# Antibody variants against a UPAR/Ly6 domain-containing protein

The target is a UPAR/Ly6 domain-containing protein from Podarcis lilfordi: MAPKNQILLLAISAFLPLTSGDPLLCRDCTVTEEGCIGVEGSDRICIADPELESCNIVNAYEEGKLIWTKVGCGPKEACDTKQQVTKHIHVEYKCCEESKSSIGIDFCNDGL

The starting antibody Fv, with each chain numbered sequentially: VH: EVQLVESGGGLIQPGGSLRLSCVVSGFPVDEYYMSWIRQAPGKGLEWVSVIRRSGTTFYADSVKGRFTISRDSSQNTLYLQMNSLRAEDTAVYYCARLSLNTAAWGQGTLVTVSS VL: DIQMTQSPSPLSASVGDRVTITCQASQDIRRFLNWYQQKPGKAPKLLIHDAKTLQAGVPSRFSGSGSGTDFTFTISSLQPEDIATYYCQQLYYRPMTFGGGTKVEIK

Backbone model:
């Protein structure tokens, strides 16, 4: 049974708006020397859930050499982590949450 | 060309389970947001679930804990595992590749949940 | 969840009439609104994205307008092949949600 203070905090939380923030617009593509290569017709944008996701940059390294970069919407818990995918390949996650534009090239994970 | 072909629908009793499959061609299943959308007979469209390129999944509240979306990149197939089925889950289930400005839909598979 | 309210439903009109369908969102969805056409026994077909931009191959008699919470879909001169149910869809807030649909019938 929660203390009275914890019950009061839960009641206050229950009165907050259902929106935890506006959706976050992110760049969504594979970054190449030729630019941001997205899915056909997607405008290379995804919309991140403000509670569970952020804009991200995912760098993959094969034995220390960068082999690809993907930007998109991804889970917040992956931010600032490194993950070994195979014996020779690992990925590193960076995130950002500041939106600069509703449409166009000014997303926080833009400009790589 | 882009094709999405659903299968696995049928008649099932309440409490039962079904697994829907969607074989896609013309694009890699793991490079796009893939969704399940359902439509009860004579009713409107209802989003059920999505799996994003990252592998992150989301569910409608009405199916959370009962349905699981997944994909198999080697078979280029999207799945919907449906457990603890209820009468209100009766619908045509569409596999769809939905983005902000494009849409590709299968023709749907009927799931009927009835005693 | 974002409620999408369509009106009218149903809608009866004569061939050649101007048909107007409205869609109202419960919150500001900017321009992240799509319009679909669905004929009986068929999957929905995307006609308009970003509130007003026609998909390739969609006849120019179809148009869309609006932003924020109030959106309009128009068929400038109804044709027999336009008999269908029309849905709006918002894609700004998760989960994506659809309007209840407007069934367009011939008088």
């Amino acid at each position: 049974m929660a203390p009275k203070n914890q019950i009061l905090l839960l009641a206050i939380s229950a009165f907050l708006p259902l929106t935890s923030g506006d959706p976050l617009l992110c760049r969504d593509c594979t970054v190449t020397e030729e630019g941001c290569i997205g899915v056909e017709g997607s405008d290379r944008i995804c919309i991140a859930d403000p509670e569970l996701e952020s804009c991200n940059i995912v760098n993959a390294y094969e034995e220390g050499k960068l082999i690809w970069t993907k930007v998109g919407c991804g889970p917040k818990e992956a931010c600032d982590t490194k993950q070994q995918v195979t014996k020779h390949i690992h990925v590193e996650y960076k995130c950002c949450e500041e939106s600069k534009s509703s449409i166009g090239i000014d997303f926080c994970n833009d400009g790589l | 060309e882009v094709q999405l072909v659903e299968s696995g629908g049928g008649l099932i009793q309440p409490g039962g389970s079904l697994r829907l499959s969607c074989v896609v061609s013309g694009f890699p299943v793991d490079e796009y947001y893939m969704s399940w959308i359902r439509q009860a007979p004579g009713k409107g469209l209802e989003w059920v679930s999505v799996i994003r390129r990252s592998g992150t999944t989301f569910y409608a509240d009405s199916v959370k804990g009962r349905f699981t979306i997944s994909r198999d990149s080697s078979q280029n197939t999207l799945y919907l595992q449906m457990n603890s089925l209820r009468a209100e889950d009766t619908a045509v289930y569409y596999c769809a590749r939905l983005s902000l400005n494009t849409a590709a839909w299968g023709q749907g598979t009927l799931v009927t949940v009835s005693s | 969840d974002i409620q999408m309210t369509q009106s009218p439903s149903p809608l009866s009109a004569s061939v050649g009439d101007r048909v107007t369908i409205t869609c109202q969102a419960s919150q500001d969805i900017r321009r992240f609104l799509n319009w679909y056409q669905q004929k009986p026994g068929k999957a929905p077909k995307l006609l308009i994205h970003d509130a007003k931009t026609l998909q390739a191959g969609v006849p120019s008699r179809f148009s869309g307008s609006g932003s924020g919470t109030d959106f309009t879909f128009t068929i400038s001169s109804l044709q027999p092949e336009d008999i269908a149910t029309y849905y709006c869809q918002q894609l700004y807030y998760r989960p994506m949600t659809f309007g209840g649909g407007t069934k367009v019938e011939i008088k």

Every structure and every verdict on binding here comes from computation, not experiment.

## CDR-L3 and CDR-H2

What does VL Tyr92Ser, in CDR-L3, do to the starting design?

Result: Predicted binding is much weaker. Tyr92 rests against target Pro23, whereas the serine variant cannot be placed reliably on the target. Aromatic rings pair well with proline, and serine probably offers too little surface. The starting design remains the running best.

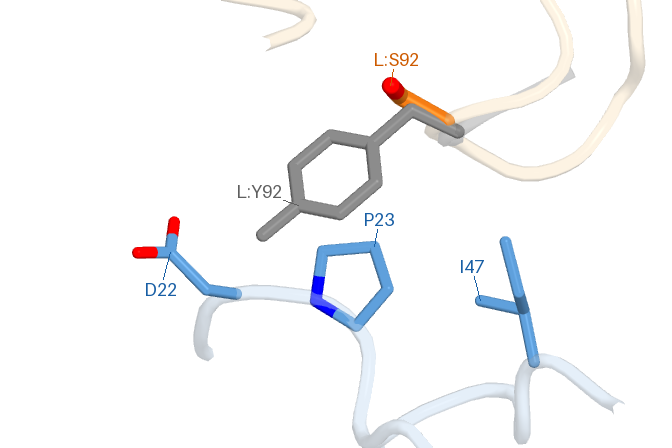
VL Tyr92Ser overlaid on the earlier pose near target Asp22, Pro23 and Ile47, with the old side chain gray, the new one orange and target residues blue. Each close-up shows one of several predicted models, with close polar atoms joined by dashes; the text goes by what most predictions agree on, which may be fewer bonds.

How do VH Arg53Lys in CDR-H2 and VL Arg94Lys in CDR-L3 fare together?

Result: Predicted affinity is far lower, and both mutations are dropped. VH Arg53 forms a salt bridge with target Asp28, and VL Arg94 with target Asp49, but the variant has no dependable binding mode. Lysine keeps the charge without arginine's broad hydrogen-bonding group, which may matter at either site.

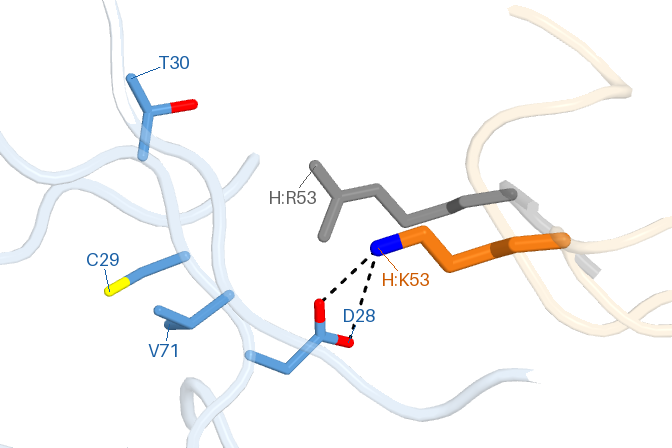
VH Arg53Lys with target Asp28, Cys29, Thr30 and Val71.

What happens with VL Tyr92Ile?

Result: The mutation is predicted to be very harmful and is discarded. The model no longer settles on a pose. Isoleucine is hydrophobic but branched, so its failure alongside serine suggests that target Pro23 prefers a flat ring.

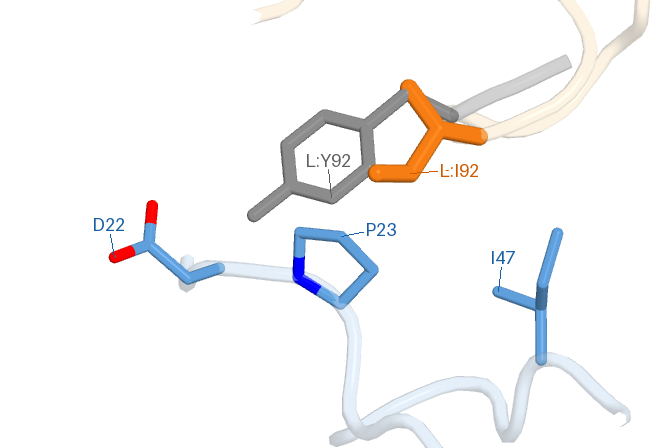
VL Tyr92Ile with target Asp22, Pro23 and Ile47.

What follows from pairing VH Phe58Lys in CDR-H2 with VL Arg94Asn?

Result: Predicted binding is stronger, and this variant becomes the running best. VH Phe58 lies against target Glu53, while its lysine replacement makes a salt bridge to target Asp49. VL Asn94 still touches Asp49 but gives up the arginine's salt bridge.

The pose shifts too. VH Arg52 gains a salt bridge to Asp49 and loses its hydrogen bond to the target Ile47 backbone, and VH Ser54 now hydrogen-bonds to Glu53. Lysine plausibly suits this acidic patch, though the comparison cannot credit either mutation alone.

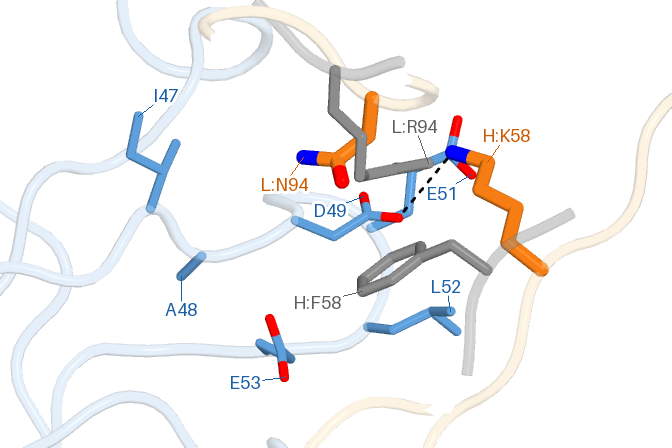
VL Arg94Asn and VH Phe58Lys with target Ile47, Ala48, Asp49, Glu51, Leu52 and Glu53.

What is the effect of VH Arg52Lys in CDR-H2 plus VH Asn101Gly in CDR-H3?

Result: The pair is predicted to destabilize the complex greatly, so neither is kept. VH Arg52 bridges target Asp49 and Glu53, and VH Asn101 meets target Gly41 through packing and a backbone hydrogen bond. The variant's placement is uncertain. Lysine may span the acids poorly, or glycine may loosen the loop.

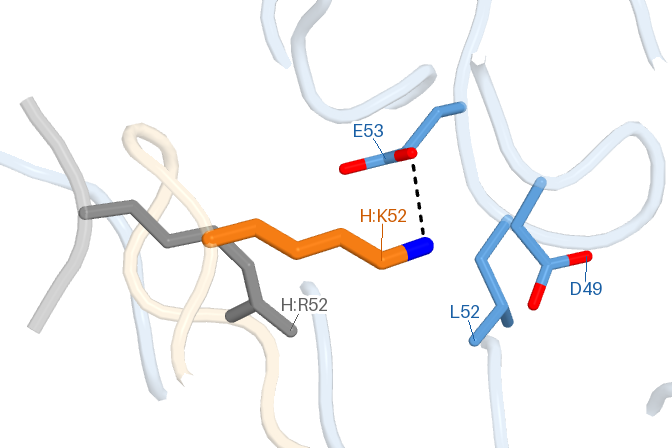
VH Arg52Lys with target Asp49, Leu52 and Glu53.

## CDR-H1, CDR-H2 and the light-chain loops

How does VH Tyr33Thr, in CDR-H1, compare with the running best?

Result: Predicted affinity is higher, and the mutation is carried forward. Tyr33 only grazes target Cys46, Ile47, Glu53 and Cys73, and threonine makes no lasting contact. Nearby, VH Arg52 lets go of target Asp49 and recovers its hydrogen bond to the Ile47 backbone, while VH Lys58 gains contact with target Leu52. VH Tyr32 loses a hydrogen bond to the target Glu40 backbone. Removing an underused ring may let its neighbors settle better.

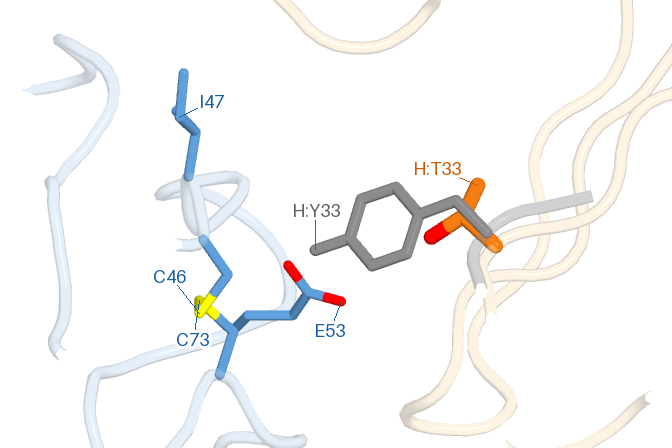
VH Tyr33Thr with target Cys46, Ile47, Glu53 and Cys73.

What comes of VL Asn94Lys?

Result: Predicted binding is much weaker, leaving the running best unchanged. Asn94 by now hydrogen-bonds to target Asp49, and with lysine no trustworthy pose emerges. A positive charge looks apt beside an acid, but VH Lys58 already pairs with Asp49, and a second lysine may crowd it.

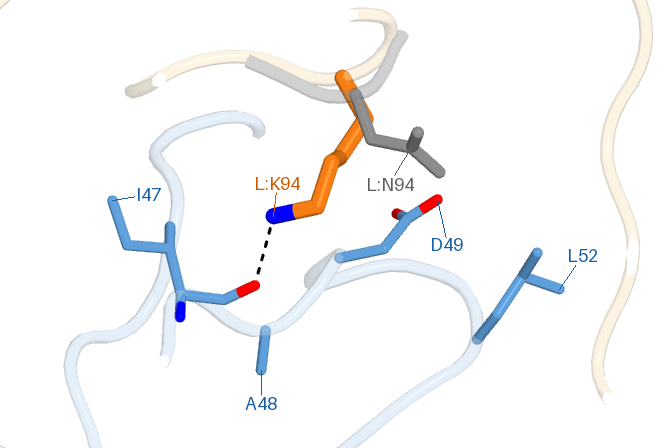
VL Asn94Lys with target Ile47, Ala48, Asp49 and Leu52.

How does the complex respond to VH Arg52Glu?

Result: The mutation is predicted to be severely harmful and is set aside. Arg52 pairs with target Glu53 and donates a hydrogen bond to the target Ile47 backbone. Glutamate can do neither and probably repels Glu53, consistent with the variant's lack of a well-defined pose.

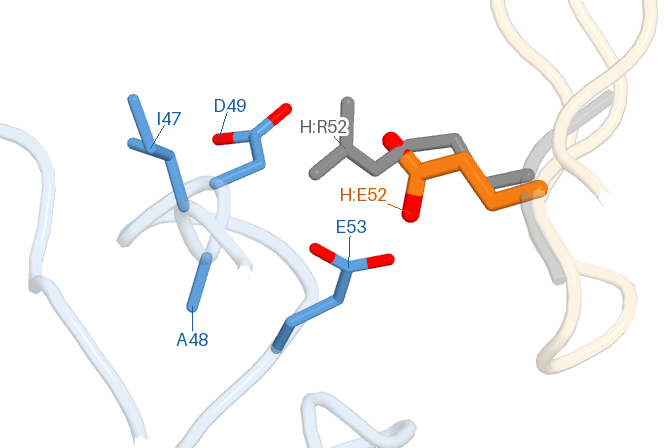
VH Arg52Glu overlaid on the earlier pose near target Ile47, Ala48, Asp49 and Glu53.

What about VL Phe32Gln in CDR-L1 together with VL Tyr92Phe?

Result: Predicted affinity is far lower, and neither mutation stays. VL Phe32 covers target Leu25 and Ile47, and VL Tyr92 covers Pro23 and Ile47. The variant cannot be positioned with confidence. Polar glutamine probably suits this hydrophobic patch poorly, but losing the tyrosine hydroxyl could also contribute.

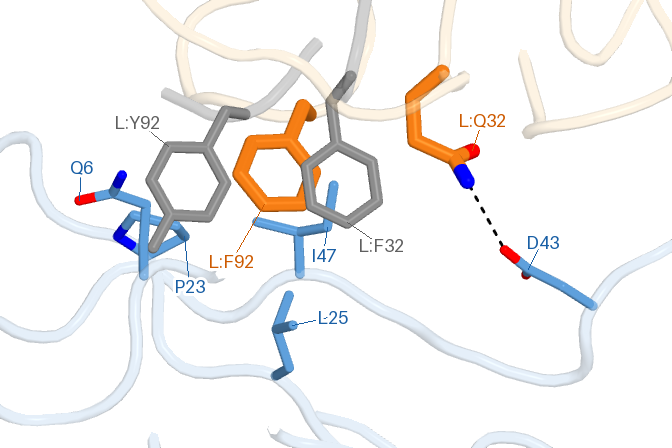
VL Tyr92Phe and Phe32Gln with target Gln6, Pro23, Leu25, Asp43 and Ile47.

Where does VL Arg31Lys in CDR-L1, combined with VL Asn94Ala, lead?

Result: The pair is predicted to destabilize the complex substantially and is not kept. Neither residue at VL position 31 holds a steady target contact. VL Ala94 still touches target Asp49 but loses asparagine's hydrogen bond. That loss is a plausible cause, although an indirect effect of Lys31 remains possible.

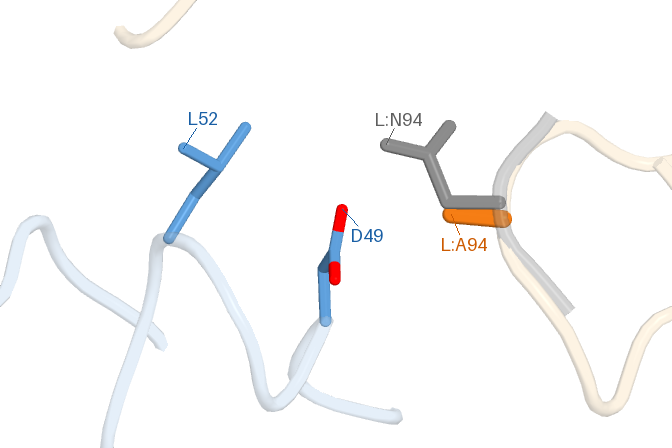
VL Asn94Ala with target Asp49 and Leu52.

What does VH Arg53Phe do?

Result: Predicted binding is far weaker, so arginine stays. Its salt bridge to target Asp28 is beyond an uncharged ring, and the variant finds no convincing pose. The site appears to need more than bulk.

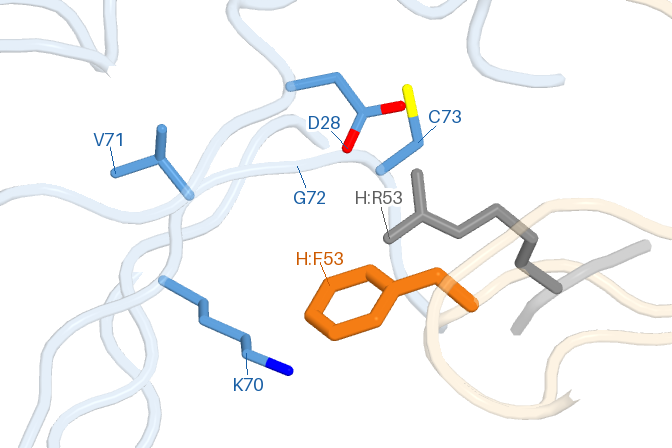
VH Arg53Phe with target Asp28, Lys70, Val71, Gly72 and Cys73.

How does VH Lys58Leu fare?

Result: Predicted affinity is much lower, and the running best stands. Lys58 forms salt bridges with target Asp49 and Glu51 while lying against Leu52. The leucine variant's pose is unresolved. Leucine might suit Leu52, but it offers the acids nothing.

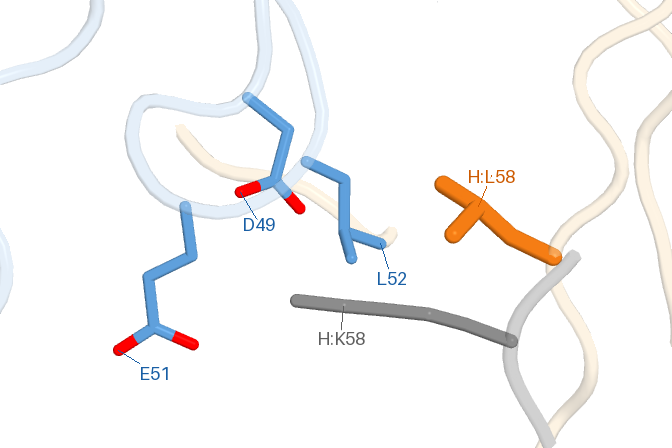
VH Lys58Leu with target Asp49, Glu51 and Leu52.

## The heavy-chain loops

What happens when VH Tyr32His and VH Met34Ile, both in CDR-H1, are combined?

Result: The pair is predicted to stabilize the complex, giving a new running best. VH His32 touches target Val39 as tyrosine does, and neither residue at position 34 holds on to the target. In CDR-H3, VH Ser99 gains contact with target Gly41, and VH Leu100 and Asn101 gain backbone hydrogen bonds to it, though Leu100 leaves target Ile47. The benefit may come indirectly from reseating that loop, and cannot be assigned to either mutation.

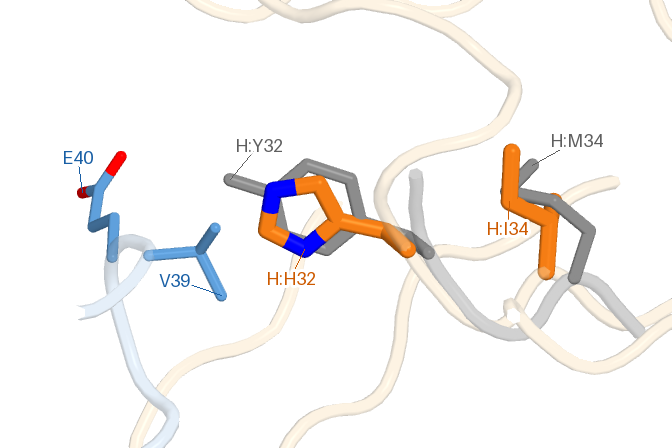
VH Tyr32His and Met34Ile with target Val39 and Glu40.

What is the effect of VH Asn101Arg?

Result: The mutation is predicted to be harmless but brings no clear gain, so asparagine stays. Arg101 makes a salt bridge to target Asp43 in place of asparagine's packing and backbone bond with Gly41. VH Ser99, Leu100 and Thr102 also lose contacts with Gly41. The gain and losses seem to cancel.

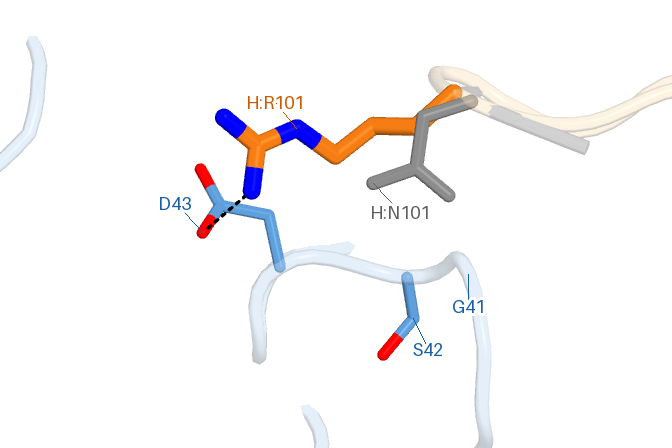
VH Asn101Arg with target Gly41, Ser42 and Asp43.

What does restoring the original residue with VH Lys58Phe do?

Result: Predicted binding is weaker, and lysine is retained. Phenylalanine lies against target Leu52 and Glu53 but forfeits the salt bridges to Asp49 and Glu51. VH Ser54 loses its contacts with target Glu53 and Gly74, while VH Arg53 gains some with target Cys29 and Thr30. As with leucine, the missing charge probably matters, though the contacts do not fully explain why phenylalanine is better tolerated.

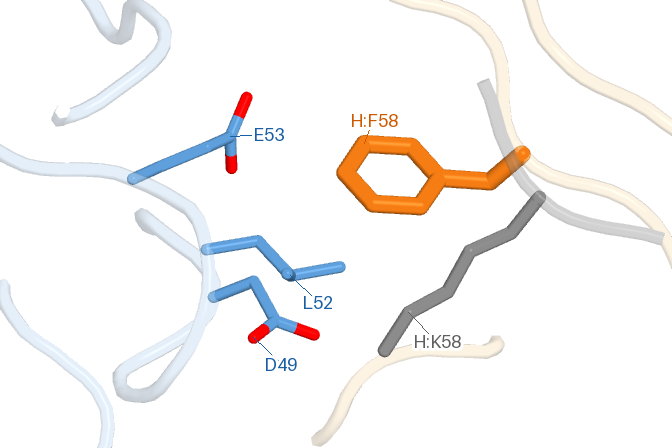
VH Lys58Phe with target Asp49, Leu52 and Glu53, the old binder overlaid on the new pose.

## The whole interface

The overall best carries VH Tyr32His, Tyr33Thr, Met34Ile and Phe58Lys, plus VL Arg94Asn. Its predicted binding is far stronger than the starting design's, and its modelled interface is moderately confident.

Its sequence is: VH: EVQLVESGGGLIQPGGSLRLSCVVSGFPVDEHTISWIRQAPGKGLEWVSVIRRSGTTKYADSVKGRFTISRDSSQNTLYLQMNSLRAEDTAVYYCARLSLNTAAWGQGTLVTVSS VL: DIQMTQSPSPLSASVGDRVTITCQASQDIRRFLNWYQQKPGKAPKLLIHDAKTLQAGVPSRFSGSGSGTDFTFTISSLQPEDIATYYCQQLYYNPMTFGGGTKVEIK

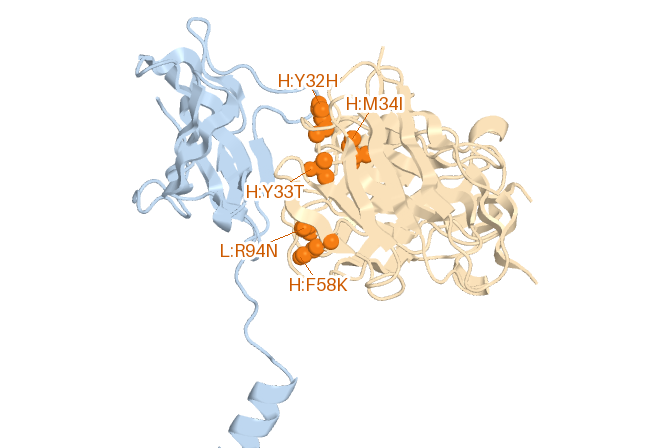
The final complex, with the target pale blue, the binder pale orange and side chains that differ from the start as orange spheres.

## What this target wants from a binder

The predictions favor positive charges facing the target's acids: VH Arg52 at Glu53, VH Arg53 at Asp28, and VH Lys58 at Asp49 and Glu51. Beside that lysine, they favor a neutral hydrogen-bonding partner for Asp49, VL Asn94.

The target's hydrophobic Pro23, Leu25 and Ile47 appear to want aromatic cover from VL Tyr92 and Phe32. The predictions also favor a small residue at VH position 33, and VH His32 with Ile34, which accompany backbone bonding between CDR-H3 and target Gly41.

They argue against removing or reversing the CDR-H2 charges, giving up the light-chain rings, or putting lysine at VL position 94. An added salt bridge offers no predicted advantage when it costs the contacts around it.